Designing a nanobody against a DUF4761 domain-containing protein

How does a binder grip a surface with little bulky hydrophobic chemistry on offer? The target is a DUF4761 domain-containing protein from Enterobacterales, and its site consists largely of small or polar residues on strands and loops, interspersed with charges. A binder must cover these closely while compensating the polar groups it takes out of water. All structures and binding outcomes here are computed predictions, not measurements.

Target sequence: MINHTNLILKPVSNHTETYGAFAIRRLPRNKINTTTRYQISDGEYSYGKFDSKEQAMSQVRQLYRSRQ

Starting nanobody: QVQLQESGGGLVQAGGSLRLSCAASGSSDRPNRMGWYRQAPGKLRELVAAIFSDGDTEYADSVKGRFTISRDNAKNTVYLQMNSLKAEDTAVYYCNALMVEDNQVFWYWGQGTQVTVSS

The two are predicted to dock like this:
Amino acid sequence: MINHTNLILKPVSNHTETYGAFAIRRLPRNKINTTTRYQISDGEYSYGKFDSKEQAMSQVRQLYRSRQ
Amino acid sequence: QVQLQESGGGLVQAGGSLRLSCAASGSSDRPNRMGWYRQAPGKLRELVAAIFSDGDTEYADSVKGRFTISRDNAKNTVYLQMNSLKAEDTAVYYCNALMVEDNQVFWYWGQGTQVTVSS
């Protein structure tokens, strides 16, 4: 049983941090996407884009709960 | 393009030990993170252990104190020492490398190695 309640956000570049089994990537801005968004992936799937790092982190914690 | 080759899996009695190895080739750059995931039948793939380019490590709660991840910088190879093995550790173990270049994240996976823990 996997329960990773002590997830640690670990920077690996200026734009990407790991959060347990997942990577949270800060997406580039352009004229169309003028706000900073965050993408969650695990190497197989992308789990959406979020308006803040905290929202992305919350979604990772939810994914961990659903995998139990 | 990074290629990963696992070795060291097999059948072992409960309470025993195994050492997994994963060699990375095809790039001169060290991955930002290398590690091990595992997947048992009927379960989702889970992170077991990871080692970062700065030497930091992370472990799943279920393996802390029993498993140790380490790296040989000269060979671009990571090892997973698995001690005090339990039936619950039975799974296919996948080596993983995370490469971050510019604004892109690249995930690389090995083919997997079976670990079976018998009573």

Numbering runs sequentially along each chain, without an antibody numbering scheme. Each candidate is made from, and compared with, the reference: the best design so far, initially the starting nanobody. All replacements are in the binder.

1. Q: In CDR1, N32 rests against target V12 and hydrogen-bonds to its backbone. In CDR3, W107 covers target A23, D42 and G43 and hydrogen-bonds to S41. Is predicted binding gained or reduced with N32→L and W107→Y? A: Greatly reduced. The model cannot place the binder reliably. Leucine has no polar side-chain group and tyrosine has a smaller ring, so either replacement could be responsible.

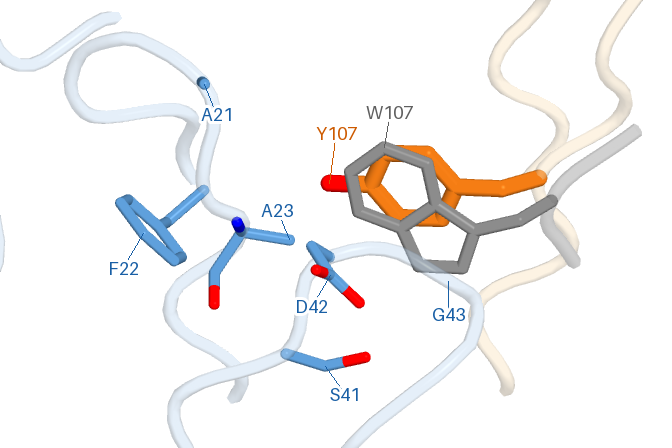
W107→Y beside target A23, S41, D42 and G43, with the old side chain gray, the new one orange and target residues blue. Here and below, any dashes link polar atoms that lie close in one sampled model; the text goes by what most predictions agree on, which may be fewer bonds.

2. Q: F52, in CDR2, lies against target K10, V12 and T18. Is the F52→D variant predicted to bind more strongly than the reference? A: No, far more weakly, with no dependable pose. Although aspartate could attract the lysine, this patch probably needs a nonpolar face over the carbon-rich parts of those side chains.

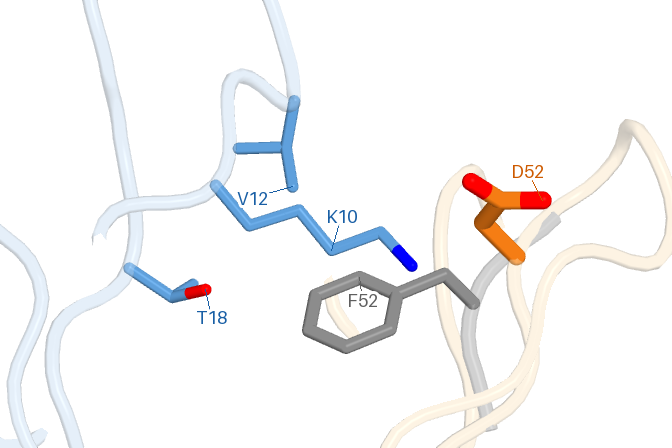
F52→D with target K10, V12 and T18.

3. Q: Y59, in CDR2, has no lasting contact with the target, while V105, in CDR3, sits against target T16 and R25. Do Y59→I and V105→A improve or worsen modelled binding? A: They worsen it severely, leaving the binder's position uncertain. Alanine may leave a gap against the strands, though the pairing prevents us from assigning blame.

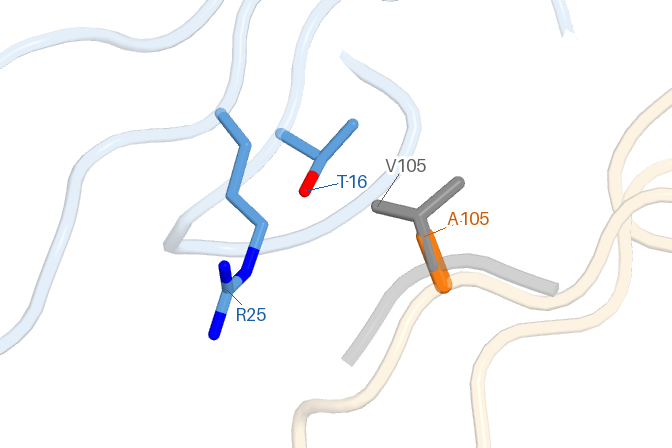
V105→A, laid onto the reference pose, with target T16 and R25.

4. Q: Consider W107→L alone, at the position spanning target A23 and S41 to G43. Is it expected to help, hurt or be neutral? A: It hurts badly, and no convincing complex emerges. Hydrophobicity alone seems insufficient: leucine offers neither the broad, flat indole ring nor its hydrogen-bond donor.

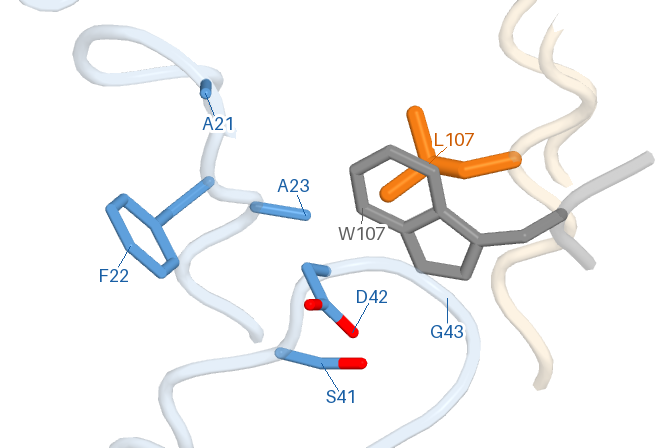
W107→L with target A23, S41, D42 and G43.

5. Q: Y59 makes no persistent target contact. Is predicted binding gained or reduced with Y59→K? A: Neither; it is about the same, and the reference stands. Lysine also stays clear of the target, which probably explains the tolerance. Elsewhere, binder D61 gains a hydrogen bond to target T5, while binder R45 loses its backbone hydrogen bond to target R67.

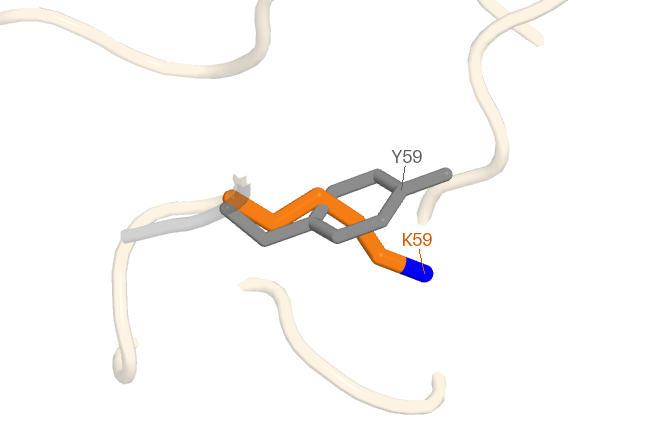
Y59→K, with no target residue close enough to be drawn.

6. Q: Q104, in CDR3, only grazes target R25. Is the Q104→E variant a stronger predicted binder than the reference? A: Yes, stronger, and it becomes the reference. Glutamate forms a salt bridge with R25, although binder R45 loses its backbone hydrogen bond to target R67. The likely benefit is a complementary charge added with almost no change of shape.

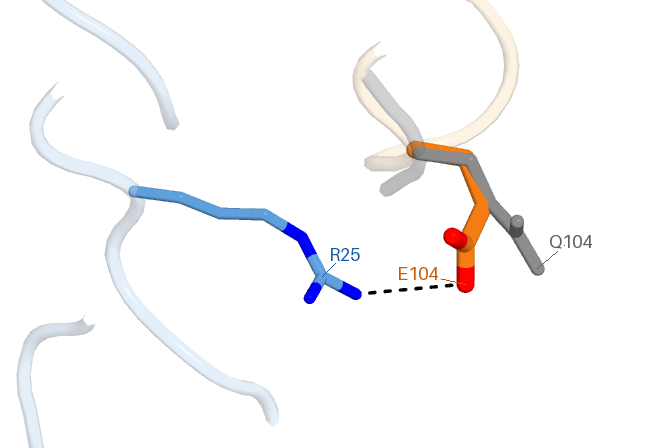
Q104→E with target R25.

7. Q: R33, in CDR1, leans on target T18 and hydrogen-bonds to the backbone of G20; V105 meets target T16 and R25. Do R33→L and V105→N improve or worsen predicted binding? A: They make it much worse, and the docking becomes unreliable. Leucine lacks arginine's hydrogen-bond donors, and asparagine puts an amide where a nonpolar group fitted. Either may be costly.

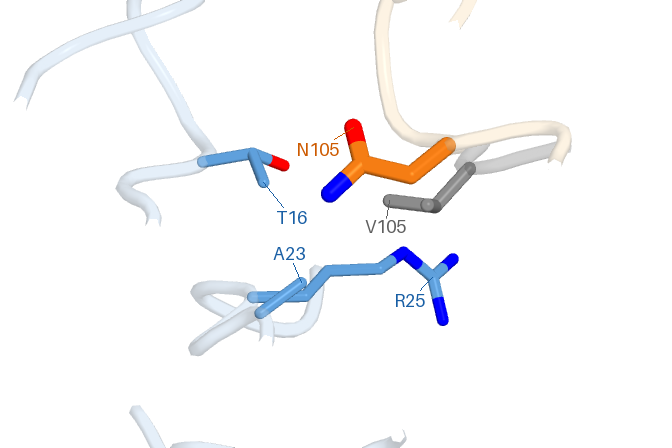
V105→N, laid onto the reference pose, with target T16, A23 and R25.

8. Q: V105 touches target T16 and R25, and W107 covers A23, D42 and G43 while bonding to S41. How do V105→L and W107→F rate in the model: helpful, harmful or neutral? A: Harmful, though the complex holds. L105 keeps T16 but trades R25 for A23. F107 covers the same residues as tryptophan without the S41 hydrogen bond. An aromatic ring seems to preserve the fit, but the lost bond or the shifted leucine contacts may weaken it.

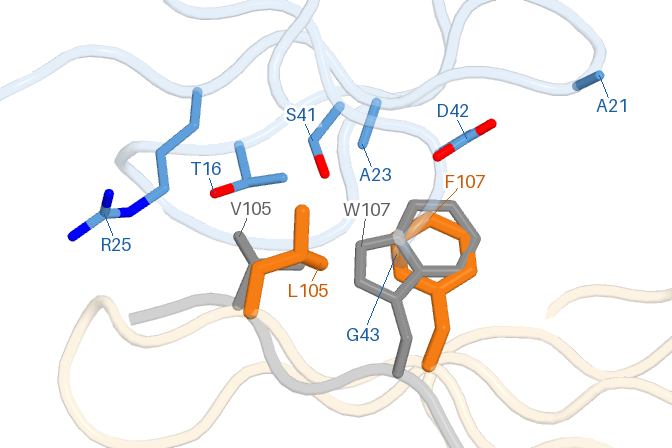
V105→L and W107→F with target T16, A23, R25, S41, D42 and G43.

9. Q: R33 engages target T18 and G20, while V100, in CDR3, nestles against target S13 and T16. Is modelled binding gained or reduced with R33→I and V100→L? A: Sharply reduced, with no trustworthy arrangement of the chains. Isoleucine cannot supply arginine's side-chain hydrogen bonding, and leucine may crowd the space at 100; their effects cannot be separated.

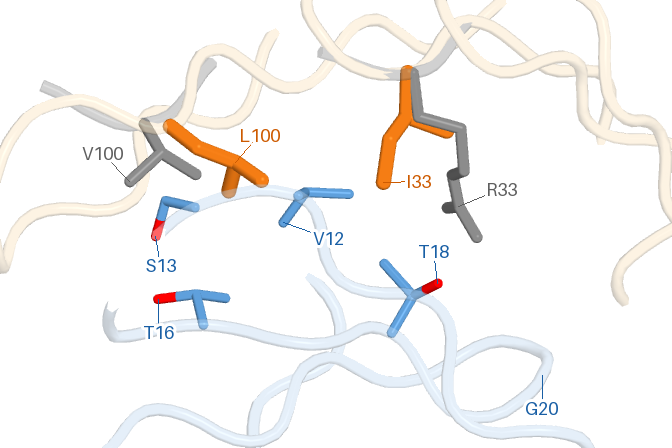
R33→I and V100→L, laid onto the reference pose, with target V12, S13, T16, T18 and G20.

10. Q: E58, in CDR2, brushes target I8, K10 and G20, and L98, in CDR3, just reaches target V12 and T18. Do E58→V and L98→N give a stronger predicted binder? A: No, a far weaker one, which the model cannot dock with confidence. Such light contacts do not explain so large a loss. Removing a charge near K10 or unsettling CDR3 could contribute.

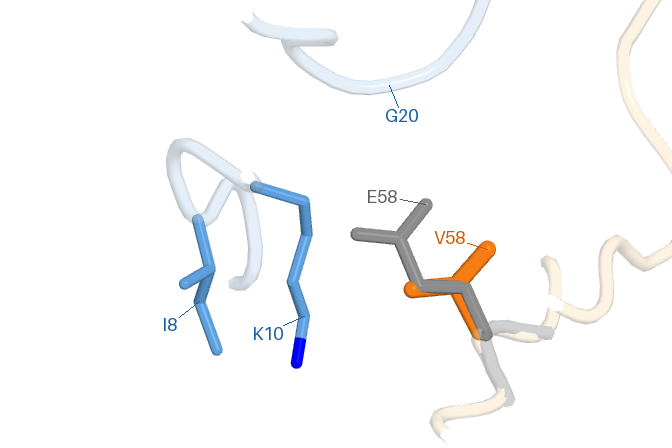
E58→V, laid onto the reference pose, with target I8, K10 and G20.

11. Q: N103, in CDR3, touches target H15 and makes a backbone hydrogen bond to R25; W107 spans target A23 and S41 to G43. Do N103→Y and W107→N improve or worsen expected binding? A: They worsen it greatly, and the pose shifts. Y103 keeps the earlier contacts, hydrogen-bonds to H15 and reaches P28, but N107 makes only a hydrogen bond to the backbone of D42. Binder L47 and V105 find new partners, while binder R33 leaves target T18 and binder Y37 loses its bond to target A21. The added contacts apparently cannot offset the missing ring and the displacement.

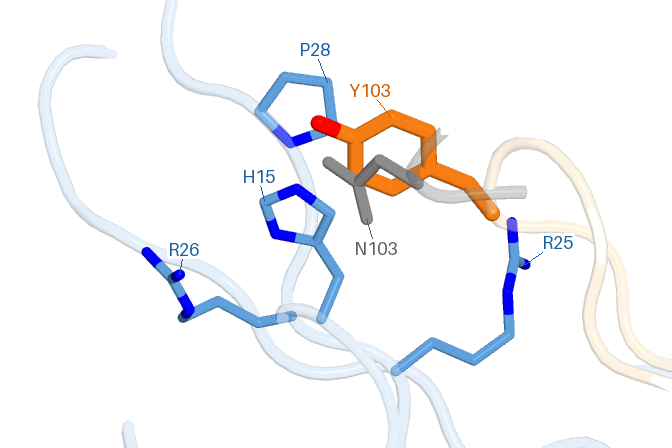
N103→Y with target H15, R25, R26 and P28.

12. Q: Now take W107→Q alone, replacing the ring that covers target A23, D42 and G43 and bonds to S41. Does the model rate it helpful, harmful or neutral? A: Very harmful; no credible pose remains. Glutamine can donate a hydrogen bond, so a donor without the broad ring appears inadequate.

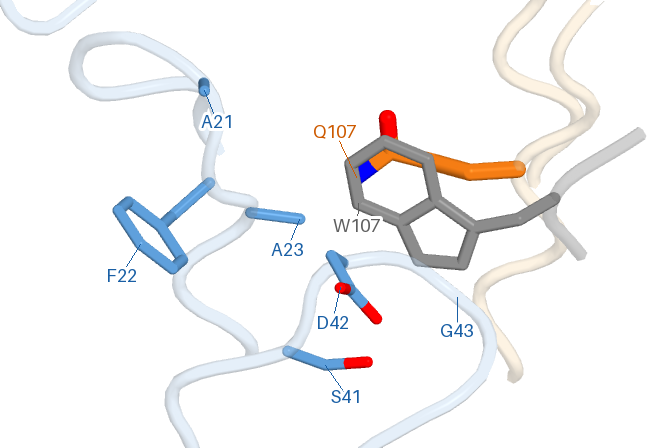
W107→Q with target A23, S41, D42 and G43.

13. Q: D56, in CDR2, forms a salt bridge with target K10, and E104 forms one with target R25. Is predicted binding gained or reduced with D56→E and E104→T? A: Neither; it is essentially unchanged, so the reference stays. E56 keeps its salt bridge and also lies along K10, whereas T104 only skims R25. A gain may cancel a loss, or the bridge at 104 may be dispensable.

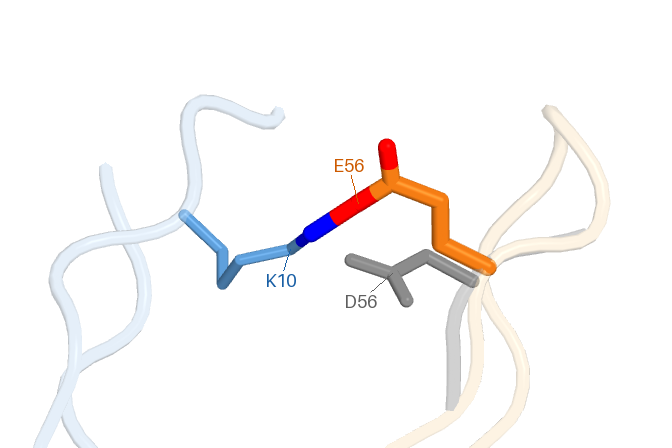
D56→E with target K10.

14. Q: N103 meets target H15 and R25, and W107 lies over target A23 and S41 to G43. Is the variant with N103→L and W107→K expected to bind more strongly? A: No, much more weakly, and its placement is unresolved. Lysine might suit the nearby acidic residues, but is probably a poor substitute for a flat ring. The leucine's share of the loss is unknown.

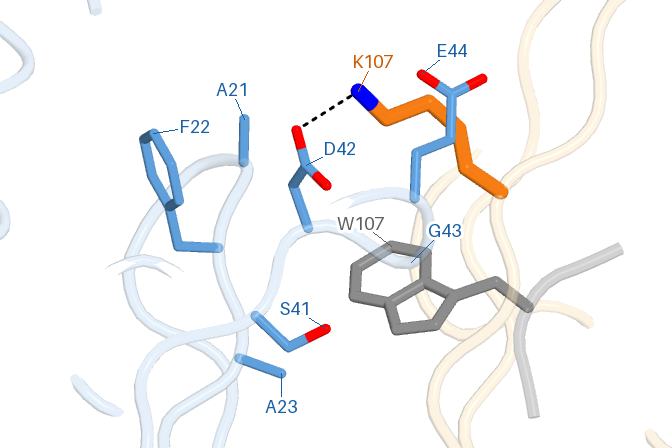
W107→K with target A23, S41, D42, G43 and E44.

15. Q: L98 has only marginal contact with target V12 and T18. Does L98→V improve or worsen modelled binding? A: It worsens it drastically, and the model settles on no reliable complex. Direct contacts do not account for this. Leucine may support CDR3 or its neighbours in a way that the shorter, beta-branched valine cannot.

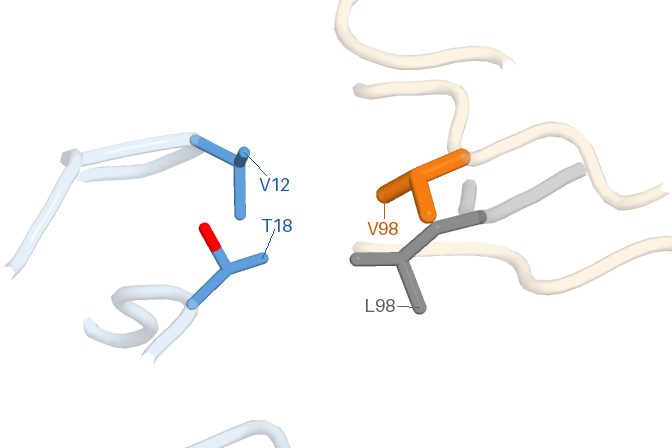
L98→V with target V12 and T18.

16. Q: M34, in CDR1, has no stable target contact; N103 touches target H15 and bonds through the backbone to R25. Are M34→V and N103→D predicted to help, hurt or be neutral? A: They help, and both enter the reference. D103 retains those contacts and adds a hydrogen bond to H15, while V34 stays away from the target. Binder E104 loses its salt bridge to R25, and binder L47 loses touch with target G20. A compact acid beside histidine and arginine is a plausible reason for the gain, but V34 could contribute indirectly.

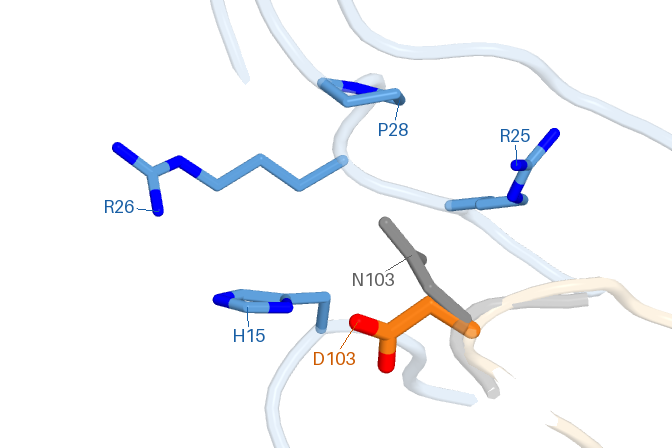
N103→D with target H15, R25, R26 and P28.

17. Q: Neither S28, in CDR1, nor D54, in CDR2, contacts the target consistently in the reference, although D54 paired with target K10 in the starting design. Is predicted binding gained or reduced with S28→D and D54→N? A: Neither; it is much the same, and they are not kept. Neither new side chain engages the target, which is probably why the charge changes matter little.

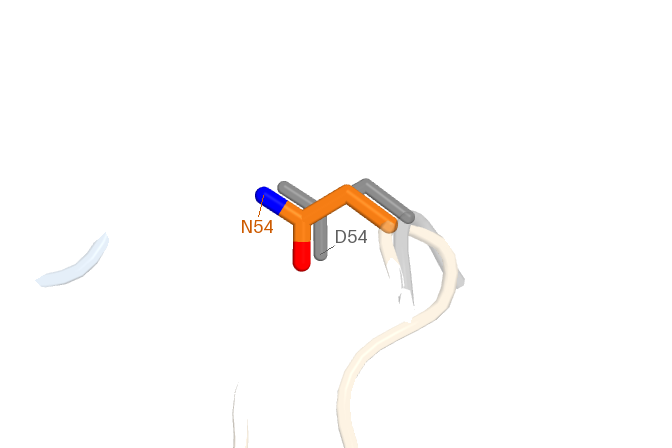
D54→N, with no target residue close enough to be drawn.

18. Q: Y59 now lightly touches target N3, and W107 covers target A23, S41, D42 and G43 while hydrogen-bonding to S41. Do Y59→N and W107→L make a stronger predicted binder? A: No, a far weaker one, without a well-defined pose. W107→L produced a similar loss alone in candidate 4, so it is the likely cause.

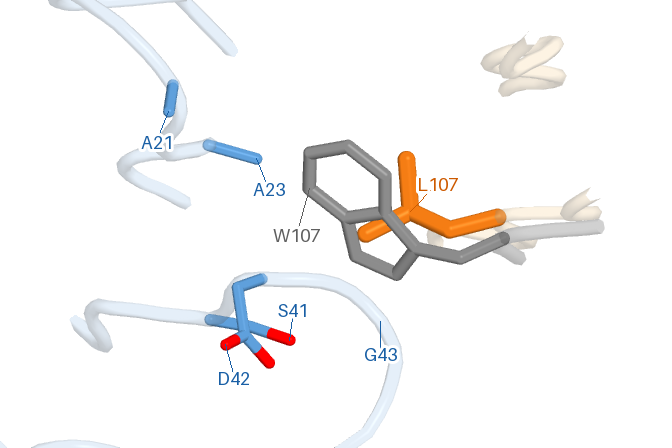
W107→L with target A23, S41, D42 and G43.

The best design overall is candidate 16, carrying M34→V, N103→D and Q104→E. Its modelled interface is confident, and it is predicted to bind far better than the starting nanobody.

Final sequence: QVQLQESGGGLVQAGGSLRLSCAASGSSDRPNRVGWYRQAPGKLRELVAAIFSDGDTEYADSVKGRFTISRDNAKNTVYLQMNSLKAEDTAVYYCNALMVEDDEVFWYWGQGTQVTVSS

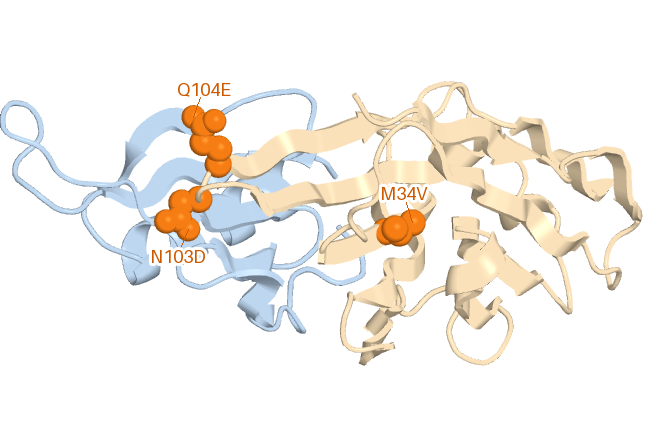
The whole final complex, with the target pale blue, the binder pale orange and side chains that differ from the start as orange spheres.

What does this target want from a binder? The predictions favor aromatic cover at two places: W107 over target A23 and S41 to G43, with its hydrogen bond to S41, and F52 over target K10, V12 and T18. They also favor leucine at 98, despite its slight contact. Binder N32 and R33 bond to the target backbone, while V100 and V105 fit against the strands. These polar groups and compact valines look worth keeping, although each was replaced only alongside another residue.

Around that core, the predictions favor acidic side chains near the target's basic residues: aspartate or glutamate at 56 for K10, aspartate at 103 for H15 (tested only with other changes in place, including V34), and glutamate at 104 near R25, though its salt bridge does not persist. Binder positions 28, 54 and 59 appear to tolerate some polar replacements. The modelled results argue against shrinking 98, exchanging the ring at 52 for an acid, or giving up tryptophan at 107.